# A nanobody on the helical face of a phBC6A51-type homeodomain protein

The surface this nanobody covered in the models was mostly helical, with a short loop at one edge and a mix of aromatic, aliphatic and charged side chains. It belongs to a homeodomain phBC6A51-type domain-containing protein from Bacillales. Every structure and binding change described here was computed, and none was measured.

Target sequence: MKEKYSILDAKQEKAIIALINEPTITRAARAAGIGETTLYRWLQEEGFNKEYRSVRKQALSQTIARLQTGTTKAAETLEEVMDDKEASSSSRVTASKTVLEMAFKAYELEELASKMDDLEKRLDDSLK

Starting nanobody: EVQLVESGGGLVQAGGSLRLSCVASGINIEYLMMAWYRQPPGNERDWVATIDVEDTTYADSVKGRFTVSRDNAKNTLYLQMNSLEPEDTATYYCWDIDGNIWGQGTLVTVSS

Co-folded model of the target and the binder:
Amino acid sequence: MKEKYSILDAKQEKAIIALINEPTITRAARAAGIGETTLYRWLQEEGFNKEYRSVRKQALSQTIARLQTGTTKAAETLEEVMDDKEASSSSRVTASKTVLEMAFKAYELEELASKMDDLEKRLDDSLK
Amino acid sequence: EVQLVESGGGLVQAGGSLRLSCVASGINIEYLMMAWYRQPPGNERDWVATIDVEDTTYADSVKGRFTVSRDNAKNTLYLQMNSLEPEDTATYYCWDIDGNIWGQGTLVTVSS
């Protein structure tokens, strides 16, 4: 009987968290208390790799959700300044510029996420 | 379609040199974390080297003999292998670590 999920031990789970949080694989290995060669071996193993990518996708989704929630309050603040005829012209221009810059950055993140979803769908369809 | 294609493998005598290439299509490798792995006959894949933007790191068994590099204009990853030993005999693979894309491999045979 083939299990649907690989069961990872506690060190492997710690390594996945380190991979998400550290800028390099070398630092992730150090943070997890394992050798670099061990982490590189795990990365190419099917069970570990699948779990790592699953956790990475979930962490990205949570980060996007947090940004969207926070942008509600930030957007309200910026709108109040933009609409405040008593505010200085420089404050109103700065608020407007900030809204435009954040909108472009949010669009780039959504476009990246959409391209990743499209790639996954094409791979899934090609395997049918 | 994203593909990685290795080439440059072959038969070489101990002490010799060889340069492997990994040509990417459908993906730009300039800022990717890329790695070389090798699979000796009858064994599991072993890590060889990683390049991540500016940083390179190597397995202890190849330090000082192998150099990983990339040519962004050719969208190609290289592995320069010097002072080859029979123990370096393996099929060599390039890997886009985050994208989980492997090449088909190129065979390197080092005779004594």
């Amino acid at each position: 009987m083939k299990e649907k999920y690989s069961i990872l031990d506690a060190k492997q789970e710690k390594a996945i968290i380190a991979l998400i949080n550290e800028p390099t694989i070398t630092r992730a290995a150090r943070a997890a208390g394992i050798g670099e060669t061990t982490l590189y071996r795990w990365l190419q193993e099917e069970g570990f790799n699948k779990e790592y990518r699953s956790v990475r996708k979930q962490a990205l989704s949570q980060t996007i959700a947090r940004l969207q929630t926070g942008t509600t309050k930030a957007a309200e603040t910026l709108e109040e300044v933009m609409d405040d005829k008593e505010a200085s012209s420089s404050s109103r221009v700065t608020a407007s510029k900030t809204v435009l810059e954040m909108a472009f950055k949010a669009y780039e993140l959504e476009e990246l996420a959409s391209k990743m979803d499209d790639l996954e769908k094409r791979l899934d369809d090609s395997l049918k | 379609e994203v593909q990685l294609v290795e080439s440059g493998g072959g038969l070489v005598q101990a002490g010799g040199s060889l340069r492997l290439s990994c040509v990417a299509s459908g993906i730009n490798i300039e800022y990717l974390m890329m790695a070389w792995y090798r699979q000796p006959p009858g064994n599991e894949r072993d890590w060889v080297a990683t390049i991540d933007v500016e940083d390179t790191t190597y397995a202890d068994s190849v330090k000082g003999r192998f150099t990983v590099s990339r040519d962004n204009a050719k969208n190609t990853l290289y592995l320069q292998m010097n002072s080859l030993e029979p123990e370096d005999t393996a099929t060599y693979y390039c890997w886009d670590i985050d994208g989980n894309i492997w090449g088909q491999g190129t065979l390197v045979t080092v005779s004594s």

Numbering runs sequentially along each chain, without an antibody scheme. Each step was built on and compared with the parent, meaning the best design up to that point.

At the start, the binder's Y37, W47 and T50 gathered around target Y40, while its W95 and W102 lay against target Q44. Binder M33 rested on target I25, and CDR3 reached the helix carrying target N49, R53 and R56.

## Around target P23, I25 and Y40

Step 1, D52E in CDR2, was predicted to be tolerated, with little change in binding. The aspartate had only grazed target P23, whereas the longer glutamate lay against target T24. The edit kept the charge and added reach, but brought no clear benefit and was not carried forward.

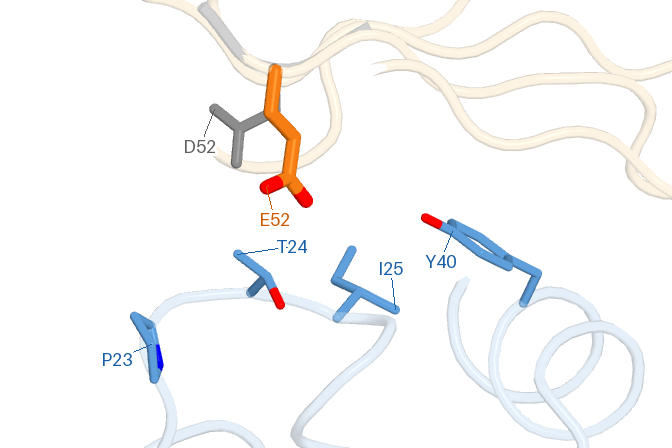
D52E beside target P23, T24, I25 and Y40, with the old side chain in gray, the new one in orange and target residues in blue. Dashes in these pictures mark polar contacts in a single prediction; a bond that most other predictions lack is treated as absent in the text.

Step 2, T50D, was predicted to be severely damaging. This CDR2 threonine had both hydrogen-bonded to target Y40 and leaned against it. The variant could not be placed reliably on the target, so its contacts were unknown. A plausible cost was putting a charge, which prefers water, into a sheltered spot beside an aromatic ring.

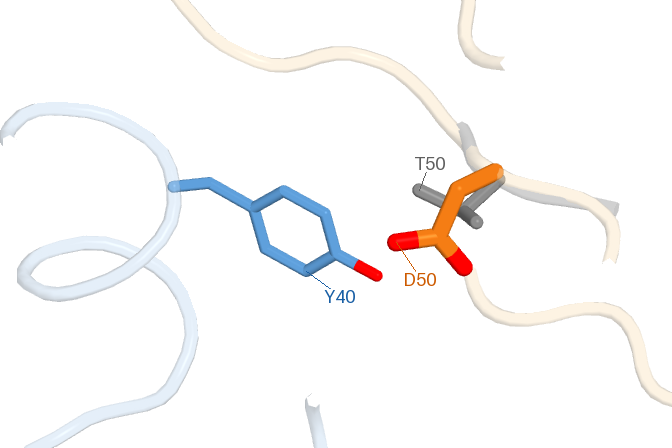
T50D near target Y40, with the variant laid onto the earlier design's pose.

With I97V in step 3, predicted affinity was much lower. Binder I97, in CDR3, had only brushed target I25 and Y40, and the valine variant had no dependable placement. Valine is just one carbon smaller, and such faint contacts hardly explained the loss. The isoleucine may have filled space that helped position CDR3.

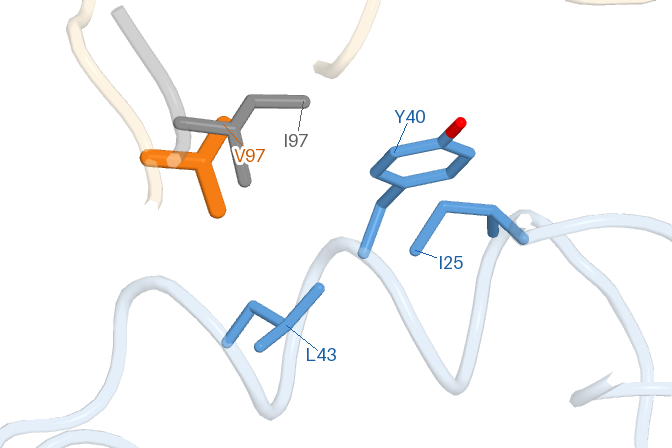
I97V with target I25, Y40 and L43.

Step 4 combined L32N/D52E/N100D and was predicted to bind far worse. Binder L32, in CDR1, had no steady target contact, while N100, in CDR3, had hydrogen-bonded to target N49 and rested against R53. No trustworthy complex emerged. D52E had been tolerated alone, but the effects of the other edits, or of the combination, could not be separated.

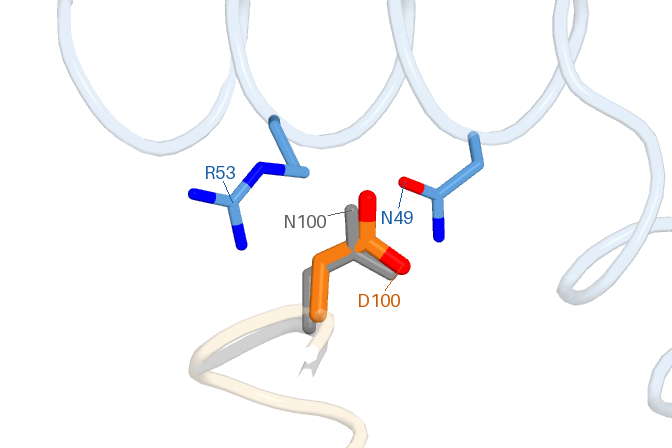
The N100D edit beside target N49 and R53.

D52S, in step 5, gave a much lower predicted affinity. Again the only direct contact at stake was a glancing one with target P23, and the variant's position was uncertain. Since glutamate had been accepted here, the negative charge or the reach of an acidic side chain may have mattered more than that contact suggested.

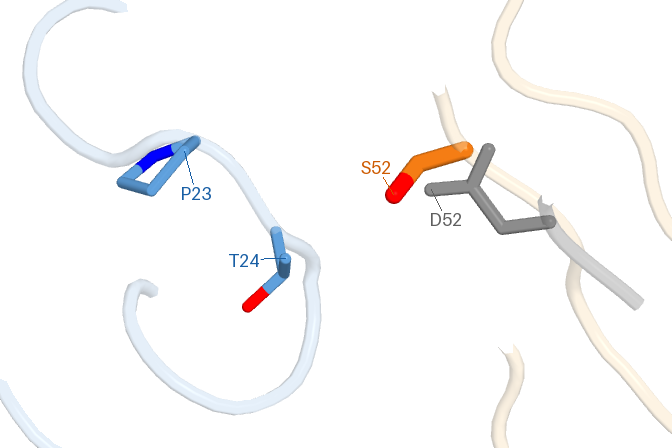
D52S near target P23 and T24.

## The arginine-bearing helix and the central face

Step 6, D98Y/N100D, was predicted to bind worse. Binder D98 had lain against target R56, holding it through a salt bridge and a backbone hydrogen bond. Tyrosine could not keep the salt bridge, and aspartate at binder position 100 changed the group facing target N49 and R53. With no reliable arrangement to inspect, neither edit could be singled out.

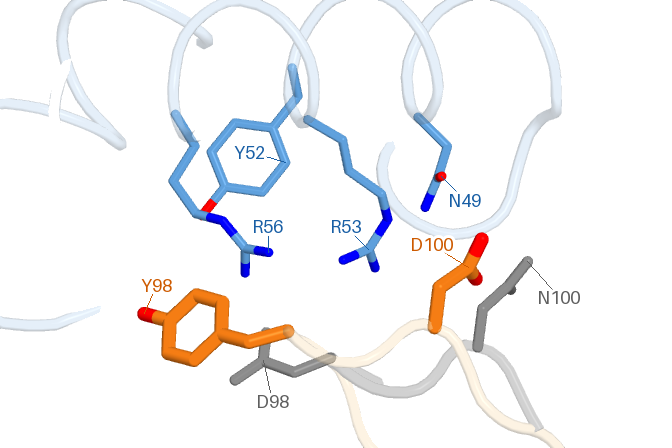
D98Y/N100D with target N49, Y52, R53 and R56.

The pair M33F/T50F in step 7 was predicted to be highly damaging. A rigid ring replaced the flexible CDR1 methionine on target I25, and another replaced the threonine bonded to target Y40. The complex was left unresolved. Crowding and the missing hydroxyl were both reasonable suspects.

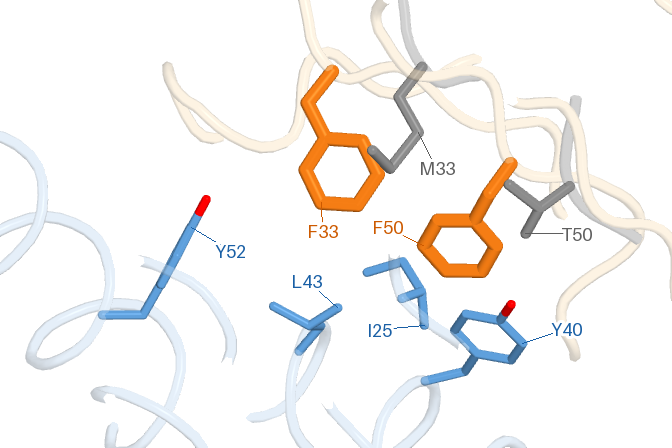
M33F/T50F among target I25, Y40, L43 and Y52.

Predicted affinity for D52L/T57R/N100K, step 8, was far lower. Binder T57, in CDR2, had sat just within reach of target T26, E36 and Y40, and the variant found no convincing position. Together the edits removed an acid and added two positive charges, which probably suited this arginine-bearing surface poorly. Lysine at binder position 100, for example, would have faced target R53.

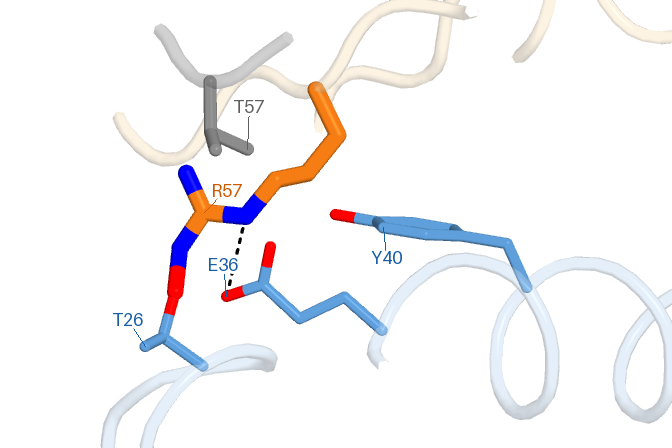
The T57R edit near target T26, E36 and Y40.

Step 9 made N100L alone, and it was predicted to bind worse. Leucine is close to asparagine in size but cannot make its side-chain hydrogen bond to target N49. The new contacts could not be established, though the result suggested that hydrophobic bulk was a poor substitute for a polar group beside target R53.

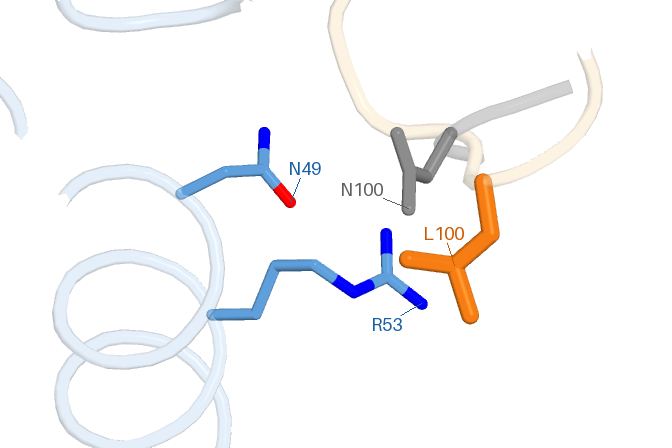
N100L beside target N49 and R53.

In step 10, T50N/I97A/N100T was predicted to bind much worse. It altered the binder's hydrogen-bonding partners for target Y40 and N49 and cut I97 down to a methyl group. No credible binding mode remained. The loss agreed with the earlier sensitivity of binder positions 50 and 97, without showing which edit dominated.

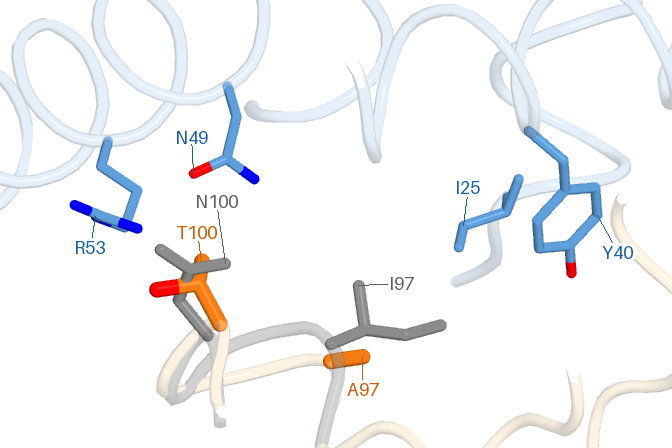
I97A/N100T near target I25, Y40, N49 and R53, with the variant laid onto the earlier design's pose.

## Contacts to target T26, Y40 and R53

Step 11, T57S/N100D, was predicted to be advantageous. Binder S57 formed a hydrogen bond to target T26, where threonine had made only marginal contact. Binder D100 gave up the hydrogen bond to target N49 but stayed against R53 and formed a salt bridge with it.

Both changes made chemical sense: serine keeps a hydroxyl with less bulk, and aspartate complements arginine. Neither was tested alone, however, and N100D had also appeared in the losses of steps 4 and 6. The pair was carried forward as the new parent.

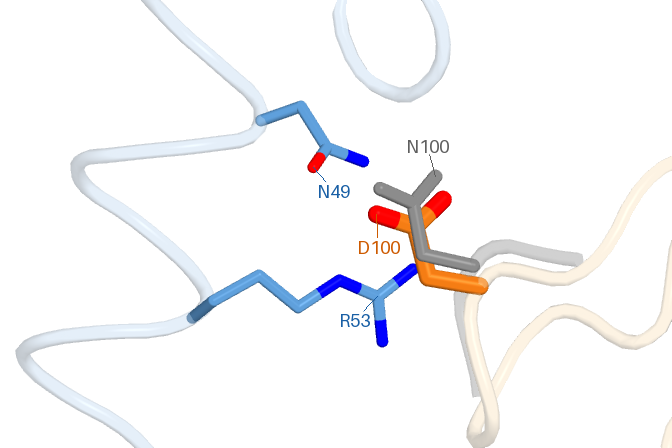
The N100D edit with target N49 and R53.

For T50V in step 12, predicted affinity was far lower. Valine has nearly the shape of threonine, with a methyl in place of the hydroxyl, so it cannot hydrogen-bond to target Y40. Although the variant could not be positioned with confidence, this was the cleanest hint that the hydroxyl mattered. A need for a small, neutral hydroxyl side chain would also fit the aspartate, phenylalanine and asparagine variants.

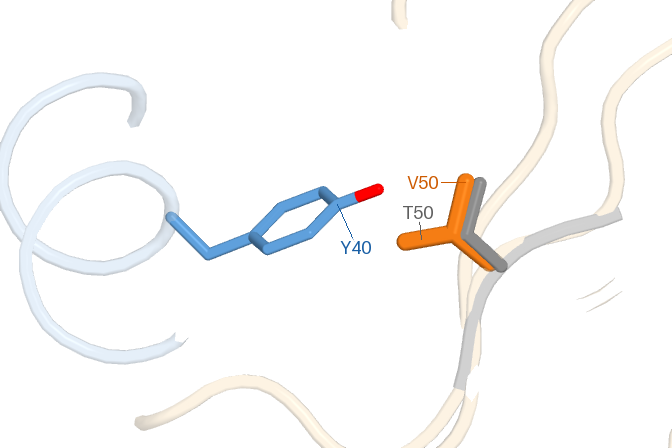
T50V near target Y40, with the variant laid onto the earlier design's pose.

Step 13, S57Y/D100Q, was predicted to be very damaging. A large ring replaced the serine bonded to target T26, and a neutral amide replaced the acid paired with target R53. The models settled on no reliable complex. Crowding, the missing charge or both could have been responsible.

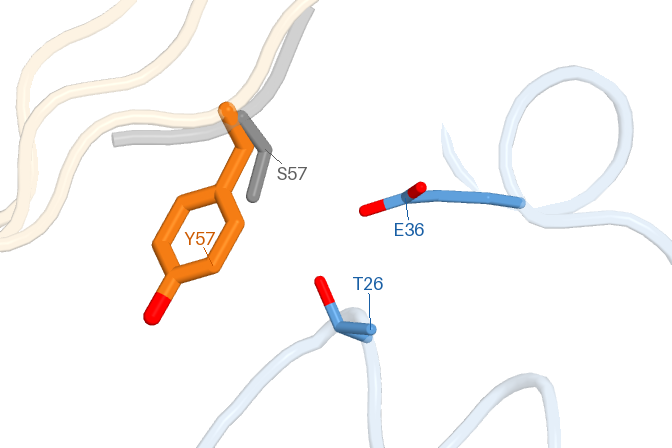
The S57Y edit near target T26 and E36, with the variant laid onto the earlier design's pose.

D98E/D100G, step 14, was predicted to bind worse. Binder E98 kept the contact and salt bridge with target R56, but lacked the backbone hydrogen bonds that D98 had made to R53 and R56 in the parent. G100 had no steady target contact, and binder I97 lost its own backbone bond to target R53. Binder W95 gained contact with target N49, which apparently did not make up for the looser hold on R53.

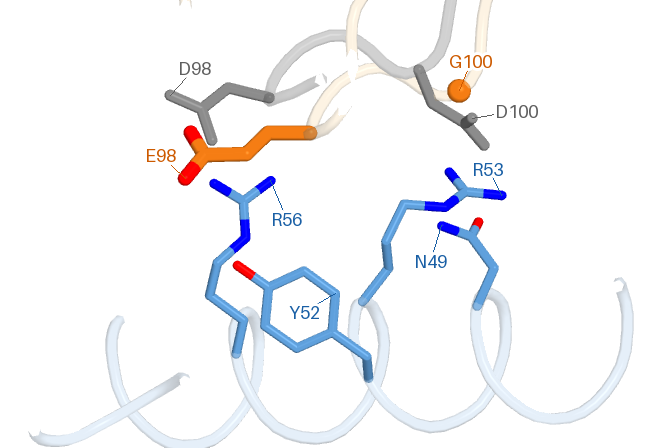
D98E/D100G with target N49, Y52, R53 and R56.

## The CDR loops and the rim of the site

Step 15, D55G in CDR2, was predicted to bind better. Neither the aspartate nor the glycine made steady contact with the target, but their neighbors shifted: binder D52 now lay against target T24, and binder E54 against T24 and R27. Glycine allows backbone angles that other residues find costly, so it may have let the loop settle closer. Removing a charge from an acidic loop could also have helped. This variant became the parent.

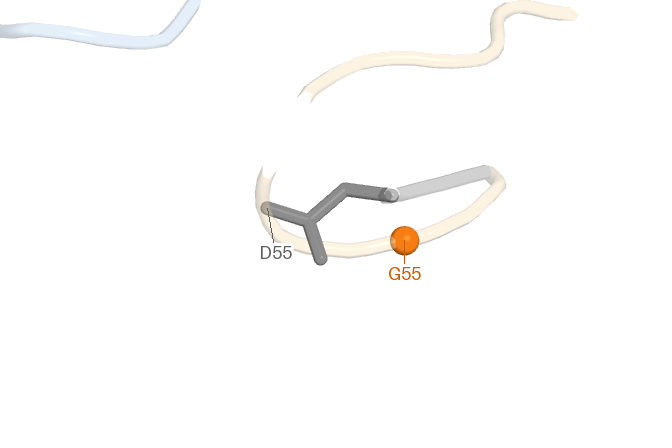
D55G, with no target residue close enough to be drawn.

With M33P/D52E/D98Y in step 16, predicted affinity was higher. Binder P33 kept methionine's contact with target I25. E52 extended from target T24 onto I25 and hydrogen-bonded to the backbone of I25 and T26, as well as to the T26 side chain. A carboxylate suits such a spot, because backbone amides at the start of a helix often lack partners.

Binder Y98 gave up the salt bridge and backbone bond to target R56, yet still lay against it and kept a backbone bond to R53. An unfavorable approach between binder E44 and target E45 also disappeared. All three edits were carried forward, and none could take the credit alone. D52E had made little difference in the starting design, so its surroundings probably mattered.

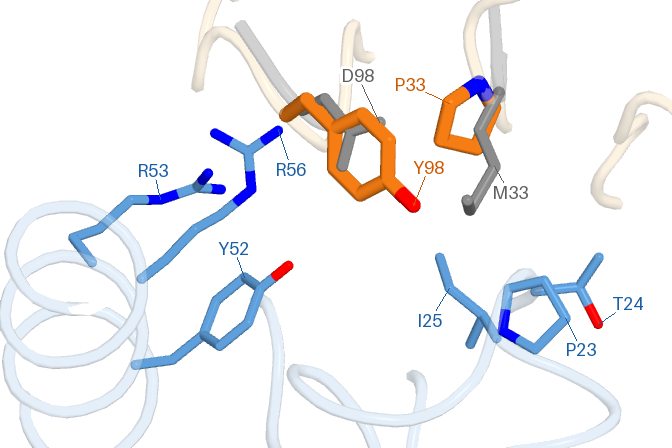
M33P/D98Y with target P23, T24, I25, Y52, R53 and R56.

Step 17, P33I/I97V/D100S, was predicted to bind far worse. Binder I33 still met target I25, but V97 lay against target L43, losing isoleucine's contacts with I25 and Y40 and its backbone bond to R53. S100 only skimmed target R53, with no salt bridge.

The changes spread further. Binder W47 left target T37, and E52 lost its close fit against I25 and its bond to the T26 backbone. New contacts from binder W95 to target N49 and from Y98 to target Y52 did not appear to compensate. The result echoed I97V alone, though any of these edits could have contributed.

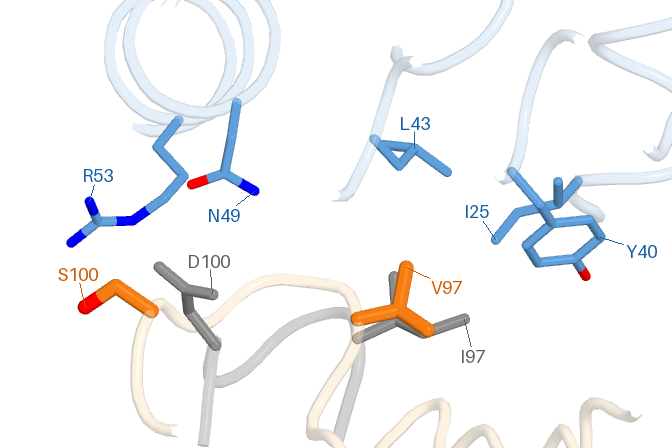
I97V/D100S among target I25, Y40, L43, N49 and R53.

N28S, in step 18, was predicted to be tolerated, leaving binding about the same. This CDR1 position had no steady target contact with either small polar side chain, which fit the lack of effect. The parent kept its asparagine.

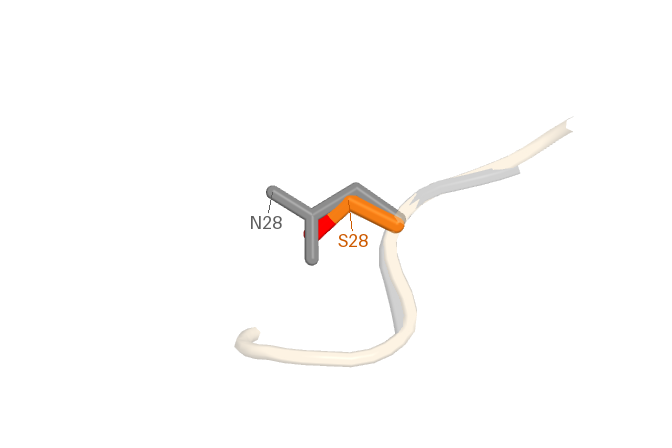
N28S with the old binder laid onto the new pose and no target residue close enough to be drawn.

In step 19, E54H gave a lower predicted affinity. The CDR2 glutamate had lain against target T24 and R27 and formed a salt bridge with the arginine. Histidine kept only the T24 contact. Losing the charge pair was the likeliest explanation, and the edit was not kept.

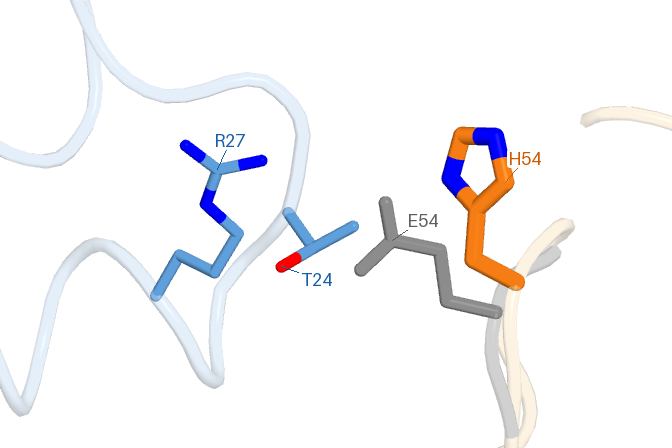
E54H beside target T24 and R27.

## What the predictions favor on this surface

The best design was the one from step 16, carrying M33P/D52E/D55G/T57S/D98Y/N100D. It was predicted to bind far better than the start, although its modelled interface was only moderately certain.

Final nanobody: EVQLVESGGGLVQAGGSLRLSCVASGINIEYLPMAWYRQPPGNERDWVATIEVEGTSYADSVKGRFTVSRDNAKNTLYLQMNSLEPEDTATYYCWDIYGDIWGQGTLVTVSS

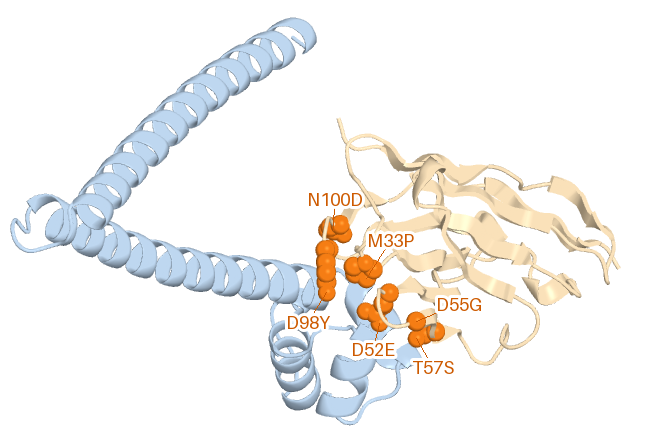
The whole final complex, with the target in pale blue, the binder in pale orange and side chains that differ from the start as orange spheres.

At the center, the predictions favored a small hydroxyl and a full-length isoleucine beside target Y40, supplied by binder T50 and I97. Every variant that changed either was predicted to bind far worse. Binder Y37, W47, W95 and W102 formed an aromatic surface over target E36, T37, Y40, L43 and Q44, and binder R45 hydrogen-bonded to Q44. Those positions were never edited, so their importance rested on the modelled contacts alone.

Along the edges, the predictions favored well-placed acids: binder E52 at target I25 and T26, E54 at target R27, and D100 at target R53. Target R56 accepted an aromatic neighbor, Y98, in the final combination. Small residues suited the nearby positions, with binder G55 in the CDR2 loop, S57 bonding to target T26 and E36, and P33 against target I25. Of the retained edits, only D55G showed a predicted gain on its own.

The changes to avoid were replacing binder T50, shortening I97 and removing the acid at 52 or 54. Leucine at binder position 100 was also disfavored, as, on weaker evidence from combined edits, were bulky residues at 57 and a positive charge facing target R53.